A binder to this site on the copper chaperone PCu(A)C from Nevskia must cover a chemically mixed surface. Nonpolar side chains on short stretches of strand lie beside a histidine, a glutamate and a loop with exposed backbone groups. Burying the nonpolar parts is favorable, but polar groups that lose their water need new partners.

The target sequence, which may be a single domain of the protein, is: MPSRLTAACLAFATLLPFAASAHDYTTGKMKVLHPWTDPTPAGTASAPLRLRIVEIQADDRLLAAETPVAARIEVIPAAGDAEPGIALINGQDLKLGDEDARGGARLRLHGINTQLFFGREYPLNLHFAKAGMVEAGLIISDPE

The starting binder is a 112-residue nanobody: EVQLVESGGGLVQAGGSLRLSCVASGITVSTAILAWYRQPPGNERDWVATILDDVIVYADSVKGRFTVSRDNAKNTLYLQMNSLEPEDTATYYCWDLRNNIWGQGTLVTVSS

Backbone model:
Amino acid sequence: MPSRLTAACLAFATLLPFAASAHDYTTGKMKVLHPWTDPTPAGTASAPLRLRIVEIQADDRLLAAETPVAARIEVIPAAGDAEPGIALINGQDLKLGDEDARGGARLRLHGINTQLFFGREYPLNLHFAKAGMVEAGLIISDPE
Amino acid sequence: EVQLVESGGGLVQAGGSLRLSCVASGITVSTAILAWYRQPPGNERDWVATILDDVIVYADSVKGRFTVSRDNAKNTLYLQMNSLEPEDTATYYCWDLRNNIWGQGTLVTVSS
């Protein structure tokens, strides 16, 4: 096996205790908090995906997200940001949601393929340009 | 099985140019999330650039000097490196983010 593959991948993973919270997903460079969306009736095609990223210790960009319960997740950059994806700025917390972050970045589920019941959790993969993939969970929850 | 094979590394003088190749098998380069990373001697691995679909994001240290492109017919990802500096000396790796598969790396040495 190319040992460099293992070493390179582990450089970002070796710092993370997953036991901090069921809905907190920590890398060595950031903490992804509580990804969630609303319960949806059958036939709903689209919904916001909300989350926070805190303890950001290096600039990065969220490029893509995937979940088995939607055909795609739209990554909407902040208004005026000419770079693709959603910027993560060292030392600056990020909140993504459907509230007016007008000019602000947000995520949106499209092609939802199952009814989303309160309390259910589904896989959610987040792909960052530098940090790589973060395996998280998408919680179906009421608005907070 | 996903495999990534880098090539094109070598010795080049500062100010010079070099093009690296990453030949993929087991995935389709046009739909993959692929990145270039580099590891300078004795240092941690540094991110260089990531490509997803037609979107390319570069590290600030290489922006304007390095260009990522693809040849879908050859299932190959490229890194064109211009205006090379001694600080660009590193082993360069191609990475498939979704499958967490790395290539073996190709060494680039930039002499002053």
């Amino acid at each position: 096996m190319p040992s460099r593959l293992t070493a390179a991948c582990l450089a970002f993973a070796t710092l993370l205790p997953f036991a901090a919270s069921a809905h907190d997903y920590t890398t060595g460079k950031m903490k992804v908090l509580h990804p969630w969306t609303d319960p949806t009736p059958a036939g709903t095609a689209s919904a916001p995906l909300r989350l926070r990223i805190v303890e950001i210790q290096a600039d990065d960009r969220l490029l893509a997200a995937e979940t088995p319960v939607a055909a795609r997740i739209e990554v909407i950059p902040a208004a005026g940001d000419a770079e693709p994806g959603i910027a993560l700025i060292n030392g600056q917390d990020l909140k993504l949601g459907d509230e007016d972050a007008r000019g602000g970045a947000r995520l949106r589920l499209h092609g939802i393929n199952t009814q989303l019941f309160f309390g259910r959790e589904y896989p959610l993969n987040l792909h960052f340009a530098k940090a790589g993939m973060v395996e998280a969970g998408l919680i179906i929850s009421d608005p907070e | 099985e996903v495999q990534l094979v880098e090539s094109g590394g070598g010795l080049v003088q500062a100010g010079g140019s070099l093009r690296l190749s990453c030949v993929a098998s087991g995935i389709t380069v046009s739909t993959a999330i692929l990145a270039w990373y580099r590891q300078p001697p004795g240092n941690e691995r540094d991110w260089v650039a990531t490509i997803l679909d037609d979107v390319i994001v570069y590290a600030d240290s290489v922006k304007g000097r390095f260009t990522v492109s693809r040849d879908n017919a050859k299932n190959t990802l490229y890194l064109q490196m211009n205006s090379l500096e001694p600080e660009d000396t590193a082993t360069y790796y191609c990475w498939d983010l979704r499958n967490n598969i790395w290539g073996q790396g190709t060494l680039v040495t930039v002499s002053s």

Residues are numbered sequentially along each chain, without an antibody numbering scheme. All structures and changes in binding described here come from computation, not experiment.

In the starting model, binder Tyr37, Trp47 and Thr50 hydrogen-bond to the target backbone at Ala129 and Lys130. Binder Ile33 rests against target His127, while Leu52, Val55 and Val57 of CDR2 cover the region around target Leu63 and Pro84. In CDR3, Trp95 and Leu97 lie over target Gly132, and Arg98 forms a salt bridge with target Glu66. Each variant is made from, and compared with, the best design so far, called the reference.

As a variant of the starting design, I33T/L97N is predicted to be a weaker binder. Both substitutions put polar groups where hydrocarbon met the target, at His127 and Gly132 respectively. The model no longer places the binder reliably. Lost nonpolar contact is a plausible cause, but neither position can be singled out.

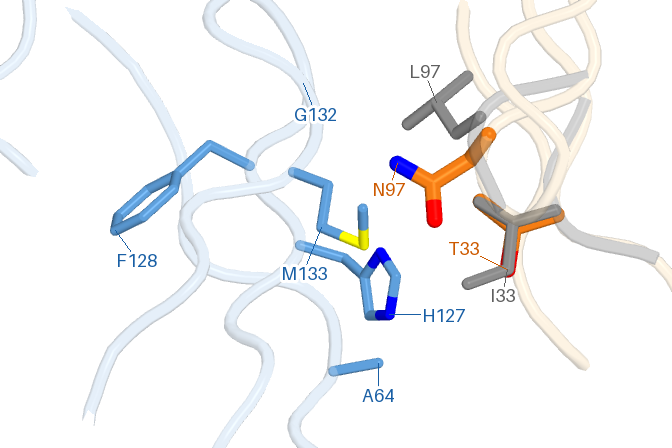
I33T/L97N is laid onto the earlier pose near target His127 and Gly132, with old side chains in gray, new ones in orange and target residues in blue. Dashes in these pictures mark polar contacts in a single prediction; the text goes by what most predictions agree on, which may be fewer bonds.

The W95Y/L97E variant is predicted to bind more avidly than the reference. Tyr95 gives up the tryptophan's contact with target Gly132 and finds no consistent partner, whereas Glu97 keeps the leucine's contact there and also reaches His127. The binder shifts, and its Val57 leaves target Arg61. A carboxylate may suit the neighborhood of a histidine, though the credit cannot be divided. Both substitutions enter the reference.

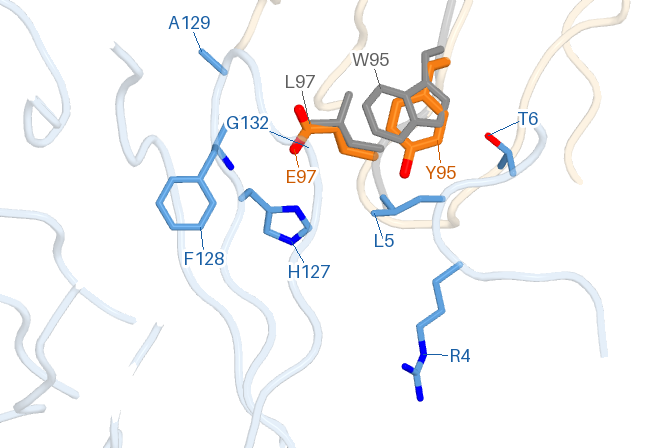
W95Y/L97E is shown with target His127, Phe128, Ala129 and Gly132.

For I33M/Y95F, computed affinity is lower than that of the reference. Methionine replaces the branched side chain against target His127 with a flexible one, and phenylalanine removes the hydroxyl from binder position 95. No dependable complex emerges, so the responsibility of each remains open.

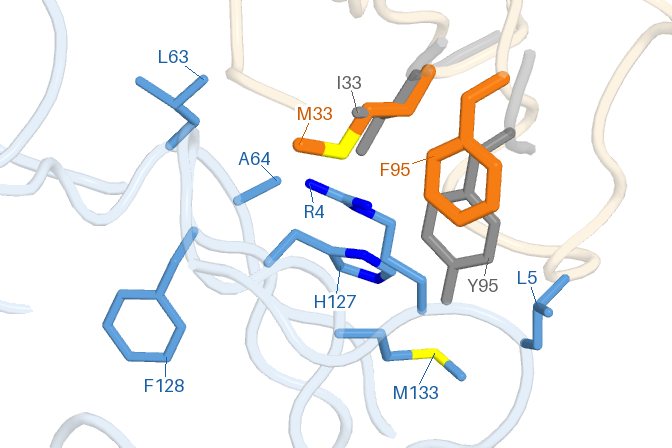
I33M/Y95F is shown with target Leu63, Ala64, His127 and Met133.

The single substitution I33S gives a much weaker binder in the prediction. Serine is too short to reproduce the isoleucine's cover of target His127, and the binding arrangement becomes uncertain. This CDR1 position appears to need nonpolar bulk.

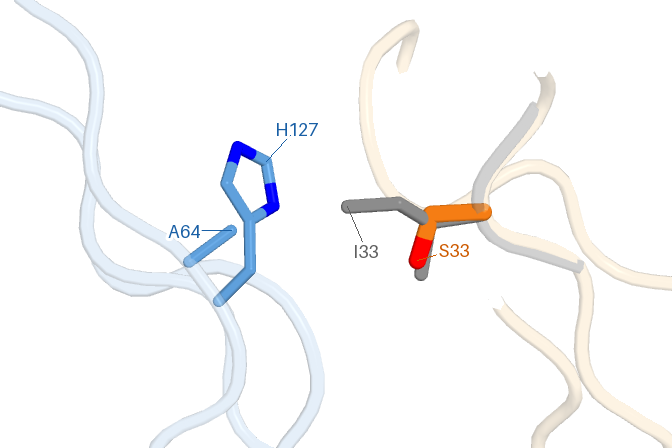
I33S is laid onto the earlier pose beside target Ala64 and His127.

The Y95L/R98Y variant is expected to bind far less avidly than the reference. Binder Arg98 had paired with target Glu66 and touched His127, and tyrosine cannot supply its charge. Leucine also removes the aromatic ring at 95. The broken ion pair is a reasonable suspect, but the new complex is too uncertain to confirm this.

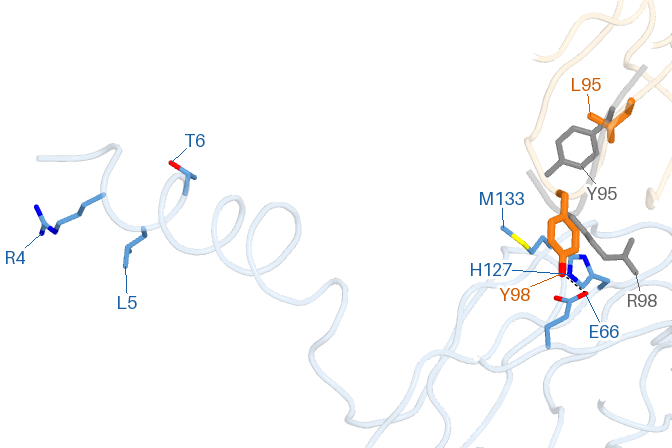
Y95L/R98Y is shown with target Glu66, His127 and Met133.

With V57K/N100F, predicted affinity is much lower. Binder Val57 had rested on target Leu63 and Ala129, while Asn100 had no regular partner. Lysine brings a charge to a nonpolar patch near target Arg61, which may be costly, although the phenylalanine could also interfere. The model yields no trustworthy placement.

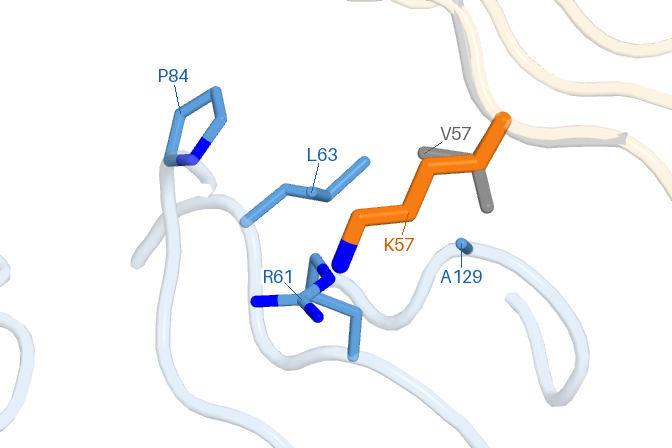
V57K is laid onto the earlier pose among target Arg61, Leu63, Pro84 and Ala129.

As a variant of the reference, T50I is computed to be a far weaker binder, with no well-defined position on the target. Binder Thr50 both touched target Ala129 and hydrogen-bonded to its backbone. Isoleucine is larger and has no hydroxyl, so it probably crowds the loop while leaving a backbone group unsatisfied.

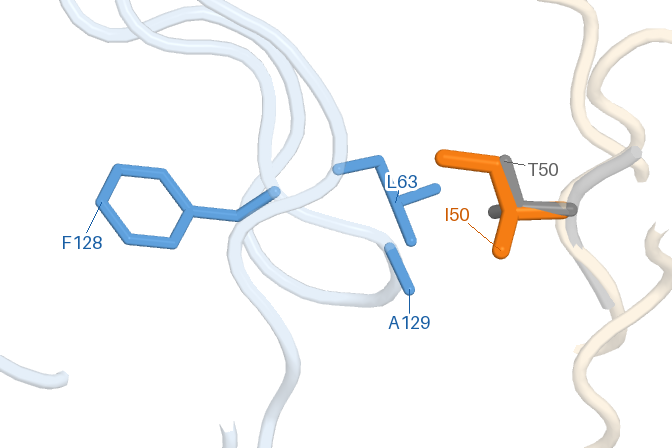
T50I is laid onto the earlier pose beside target Leu63, Phe128 and Ala129.

The E97D variant is expected to bind more tightly than the reference. Glutamate lay against target His127 and Gly132. Aspartate, one methylene shorter, hydrogen-bonds to His127 and to the backbone of Met133, and touches both residues. Since the charge is unchanged, better placement of the carboxylate is the likely explanation. Asp97 is carried forward.

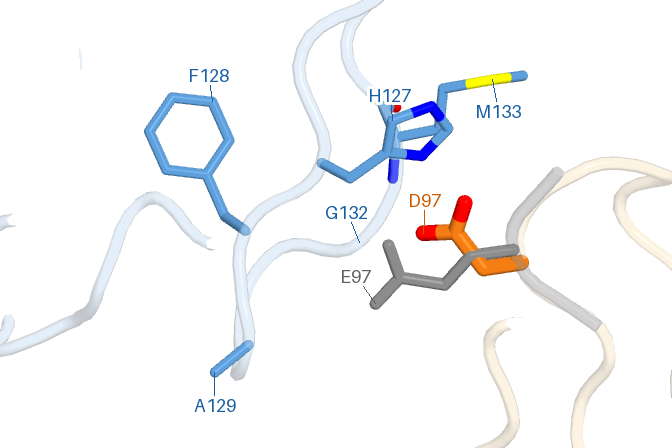
E97D is shown with target His127, Gly132 and Met133.

For I33L, modelled affinity is lower than that of the reference. Leucine contacts target His127 just as isoleucine does, so the contacts do not explain the loss. The isomers branch at different carbons and may fit this setting differently.

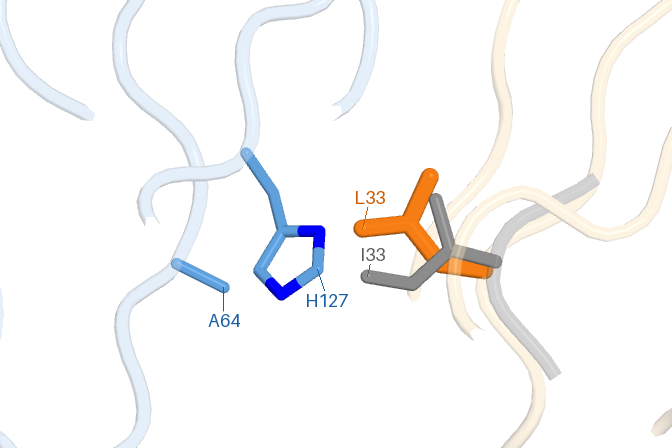
I33L is shown beside target Ala64 and His127.

T50I/R98H is predicted to be a much weaker binder. It removes the binder's hydroxyl near target Ala129 and exchanges the arginine at target Glu66 for a shorter, mostly neutral residue. The complex is again unresolved. Because T50I was already damaging in an earlier reference, little can be learned here about histidine.

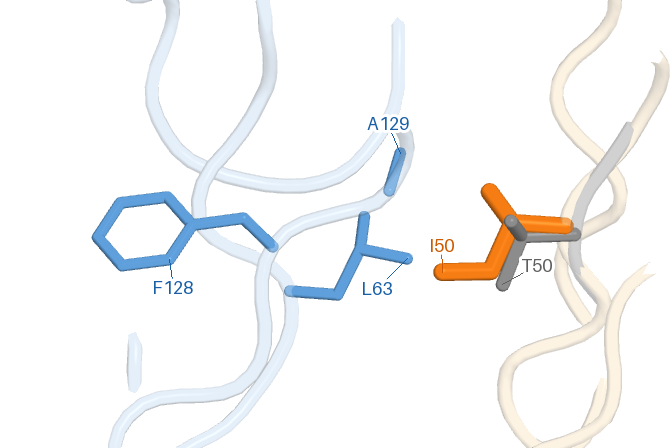
T50I is laid onto the earlier pose near target Leu63 and Ala129.

The I33L/R98M variant is expected to bind far less avidly than the reference. Leu33 and Met98 both touch target His127, but the salt bridge to Glu66 disappears, and binder Leu52 loses target Leu63. The decline exceeds that of I33L alone, suggesting that a long side chain at 98 is insufficient without its charge.

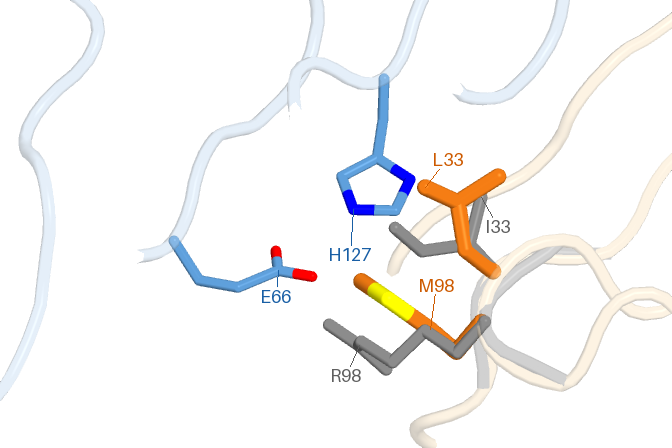
I33L/R98M is shown with target Glu66 and His127, the old binder laid onto the new pose.

With V57D/R98E, computed affinity is far lower. Aspartate replaces a valine that touched target Arg61, Leu63 and Ala129, and glutamate puts a negative charge where arginine paired with target Glu66. Burial of one charge and repulsion of the other could each account for the failure to find a reliable arrangement.

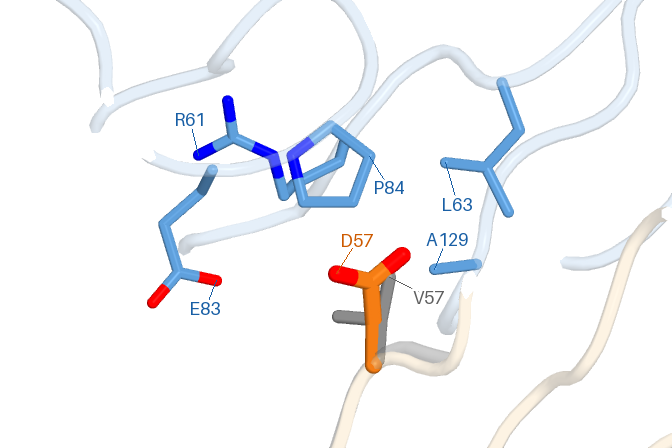
V57D is laid onto the earlier pose among target Arg61, Leu63, Glu83 and Ala129.

As a variant of the reference, D97T/R98H is a much weaker binder in the model. Thr97 only grazes target His127 and Met133, losing the aspartate's hydrogen bonds. His98 touches His127 and hydrogen-bonds to Glu66, but forms no salt bridge. Binder Val57 gains contact with target Pro84, which apparently cannot offset the weakened polar interactions of CDR3.

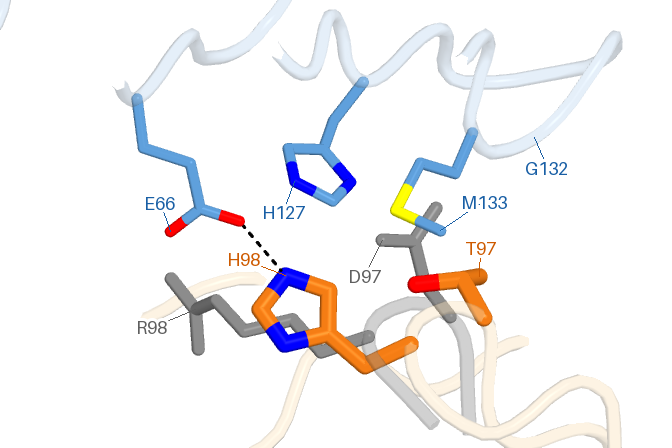
D97T/R98H is shown with target Glu66, His127, Gly132 and Met133.

The I33M variant is predicted to bind less avidly than the reference. Methionine still meets target His127, so no missing contact accounts for the result. One possibility is that its flexible chain pays more to be held in place.

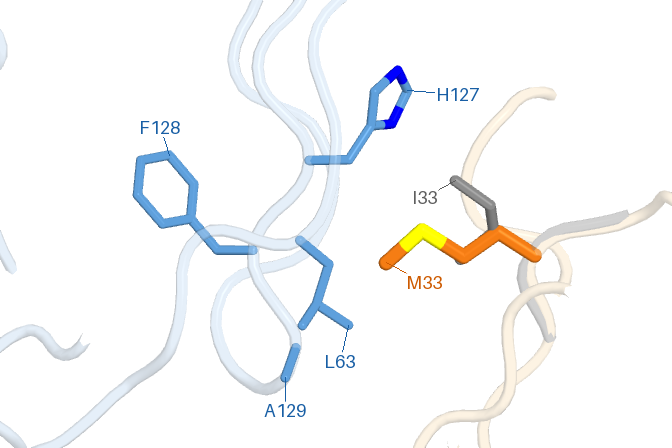
I33M is shown near target Leu63, His127 and Ala129, the old binder laid onto the new pose.

For I33N, predicted affinity is much lower, and the binder's placement becomes doubtful. Asparagine puts an amide where isoleucine covered target His127. Together with the serine result, this suggests that the histidine is best met by a nonpolar surface from this side.

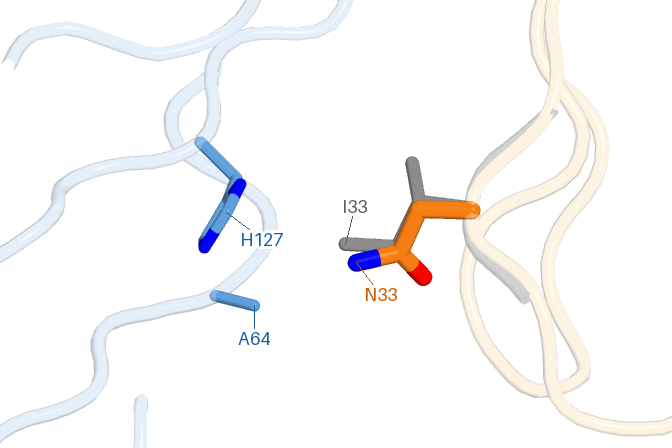
I33N is laid onto the earlier pose beside target Ala64 and His127.

T50V/R98L is computed to be a far weaker binder. Valine has nearly the shape of threonine but lacks its hydroxyl for the target Ala129 backbone, and leucine cannot pair with target Glu66. No credible complex results. With both polar groups removed together, the variant cannot show whether shape alone would suffice at 50.

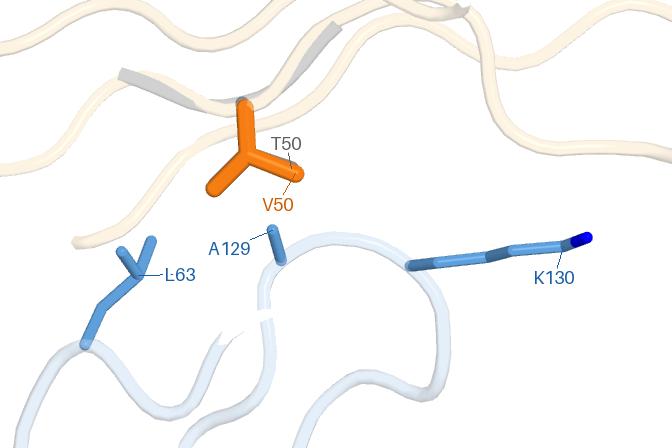
T50V is laid onto the earlier pose beside target Leu63, Ala129 and Lys130.

The I33L/D97S variant is expected to bind far more avidly than the reference. Leu33 keeps the contact with target His127, and Ser97 retains a hydrogen bond to that residue while releasing Met133. Binder Tyr95 now hydrogen-bonds to the Met133 backbone, Asn100 touches Met133, and Arg98 gains contact with His127. A small, neutral serine may let its neighbors settle closer. Since I33L alone was unfavorable, serine makes the difference in this pair, although its effect alongside Ile33 is untested. Both substitutions join the reference.

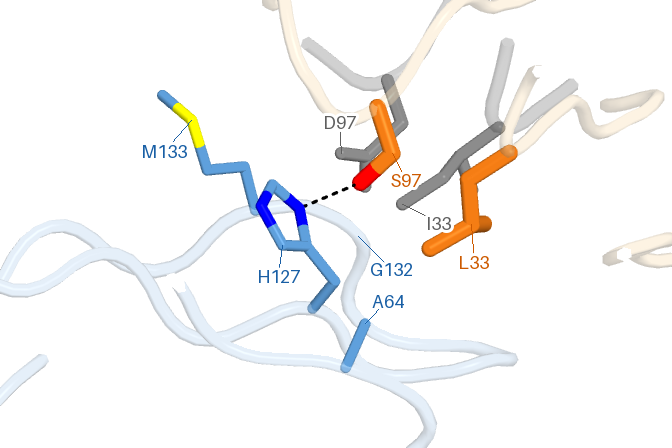
I33L/D97S is shown with target Ala64, His127, Gly132 and Met133.

With Y95F/S97T, modelled affinity is far lower. Phe95 loses both the tyrosine's hydrogen bond to the target Met133 backbone and its contact with Gly132. Thr97 touches His127 and Gly132 but makes no hydrogen bond, and binder Asn100 leaves Met133. Removing a hydroxyl and adding a methyl group seem to unsettle the polar network, though their shares cannot be separated.

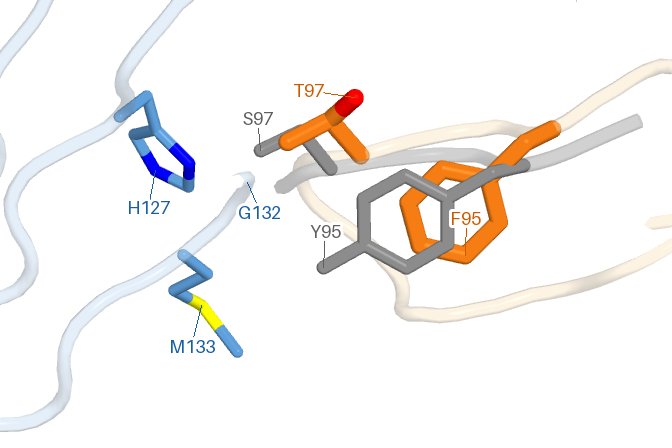
Y95F/S97T is shown with target His127, Gly132 and Met133.

The best design overall carries I33L/W95Y/L97S relative to the start. It is predicted to bind much more strongly than the starting nanobody, through a confidently modelled interface.

Its sequence is: EVQLVESGGGLVQAGGSLRLSCVASGITVSTALLAWYRQPPGNERDWVATILDDVIVYADSVKGRFTVSRDNAKNTLYLQMNSLEPEDTATYYCYDSRNNIWGQGTLVTVSS

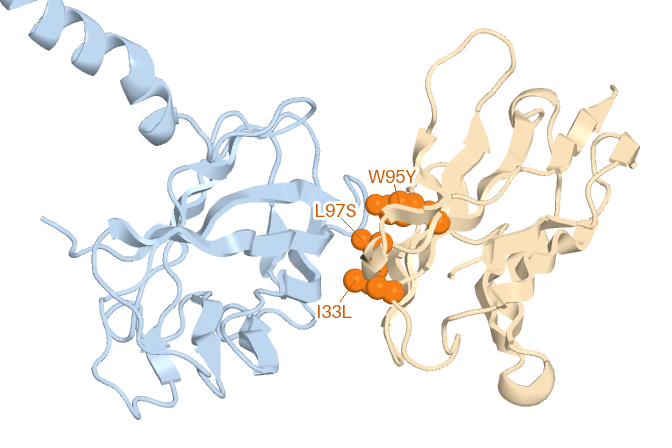
The final complex has the target in pale blue, the binder in pale orange and the side chains that differ from the start as orange spheres.

The predictions favor a binder that surrounds target His127 and satisfies the backbone from Ala129 to Met133. Binder position 33 calls for a branched nonpolar side chain, isoleucine or leucine according to context, while serine, asparagine and methionine fare worse. Position 97 favors a short side chain that hydrogen-bonds to the histidine, best of all serine in combination with Leu33. Tyr95 can then reach the Met133 backbone, with Asn100 lying against that residue.

Thr50 is worth keeping for its hydrogen bond to target Ala129, and Arg98 for its salt bridge with target Glu66, although the arginine was only ever replaced alongside another substitution. Binder Tyr37 and Trp47 also hold the target backbone, and Leu52 and Val55 cover target Leu63 and Pro84, but none of these was varied. The predictions argue against polar residues at 33, nonpolar replacements at 50 and loss of the positive charge at 98. On the less direct evidence of paired substitutions, they also discourage charge at 57, phenylalanine at 95 and threonine at 97.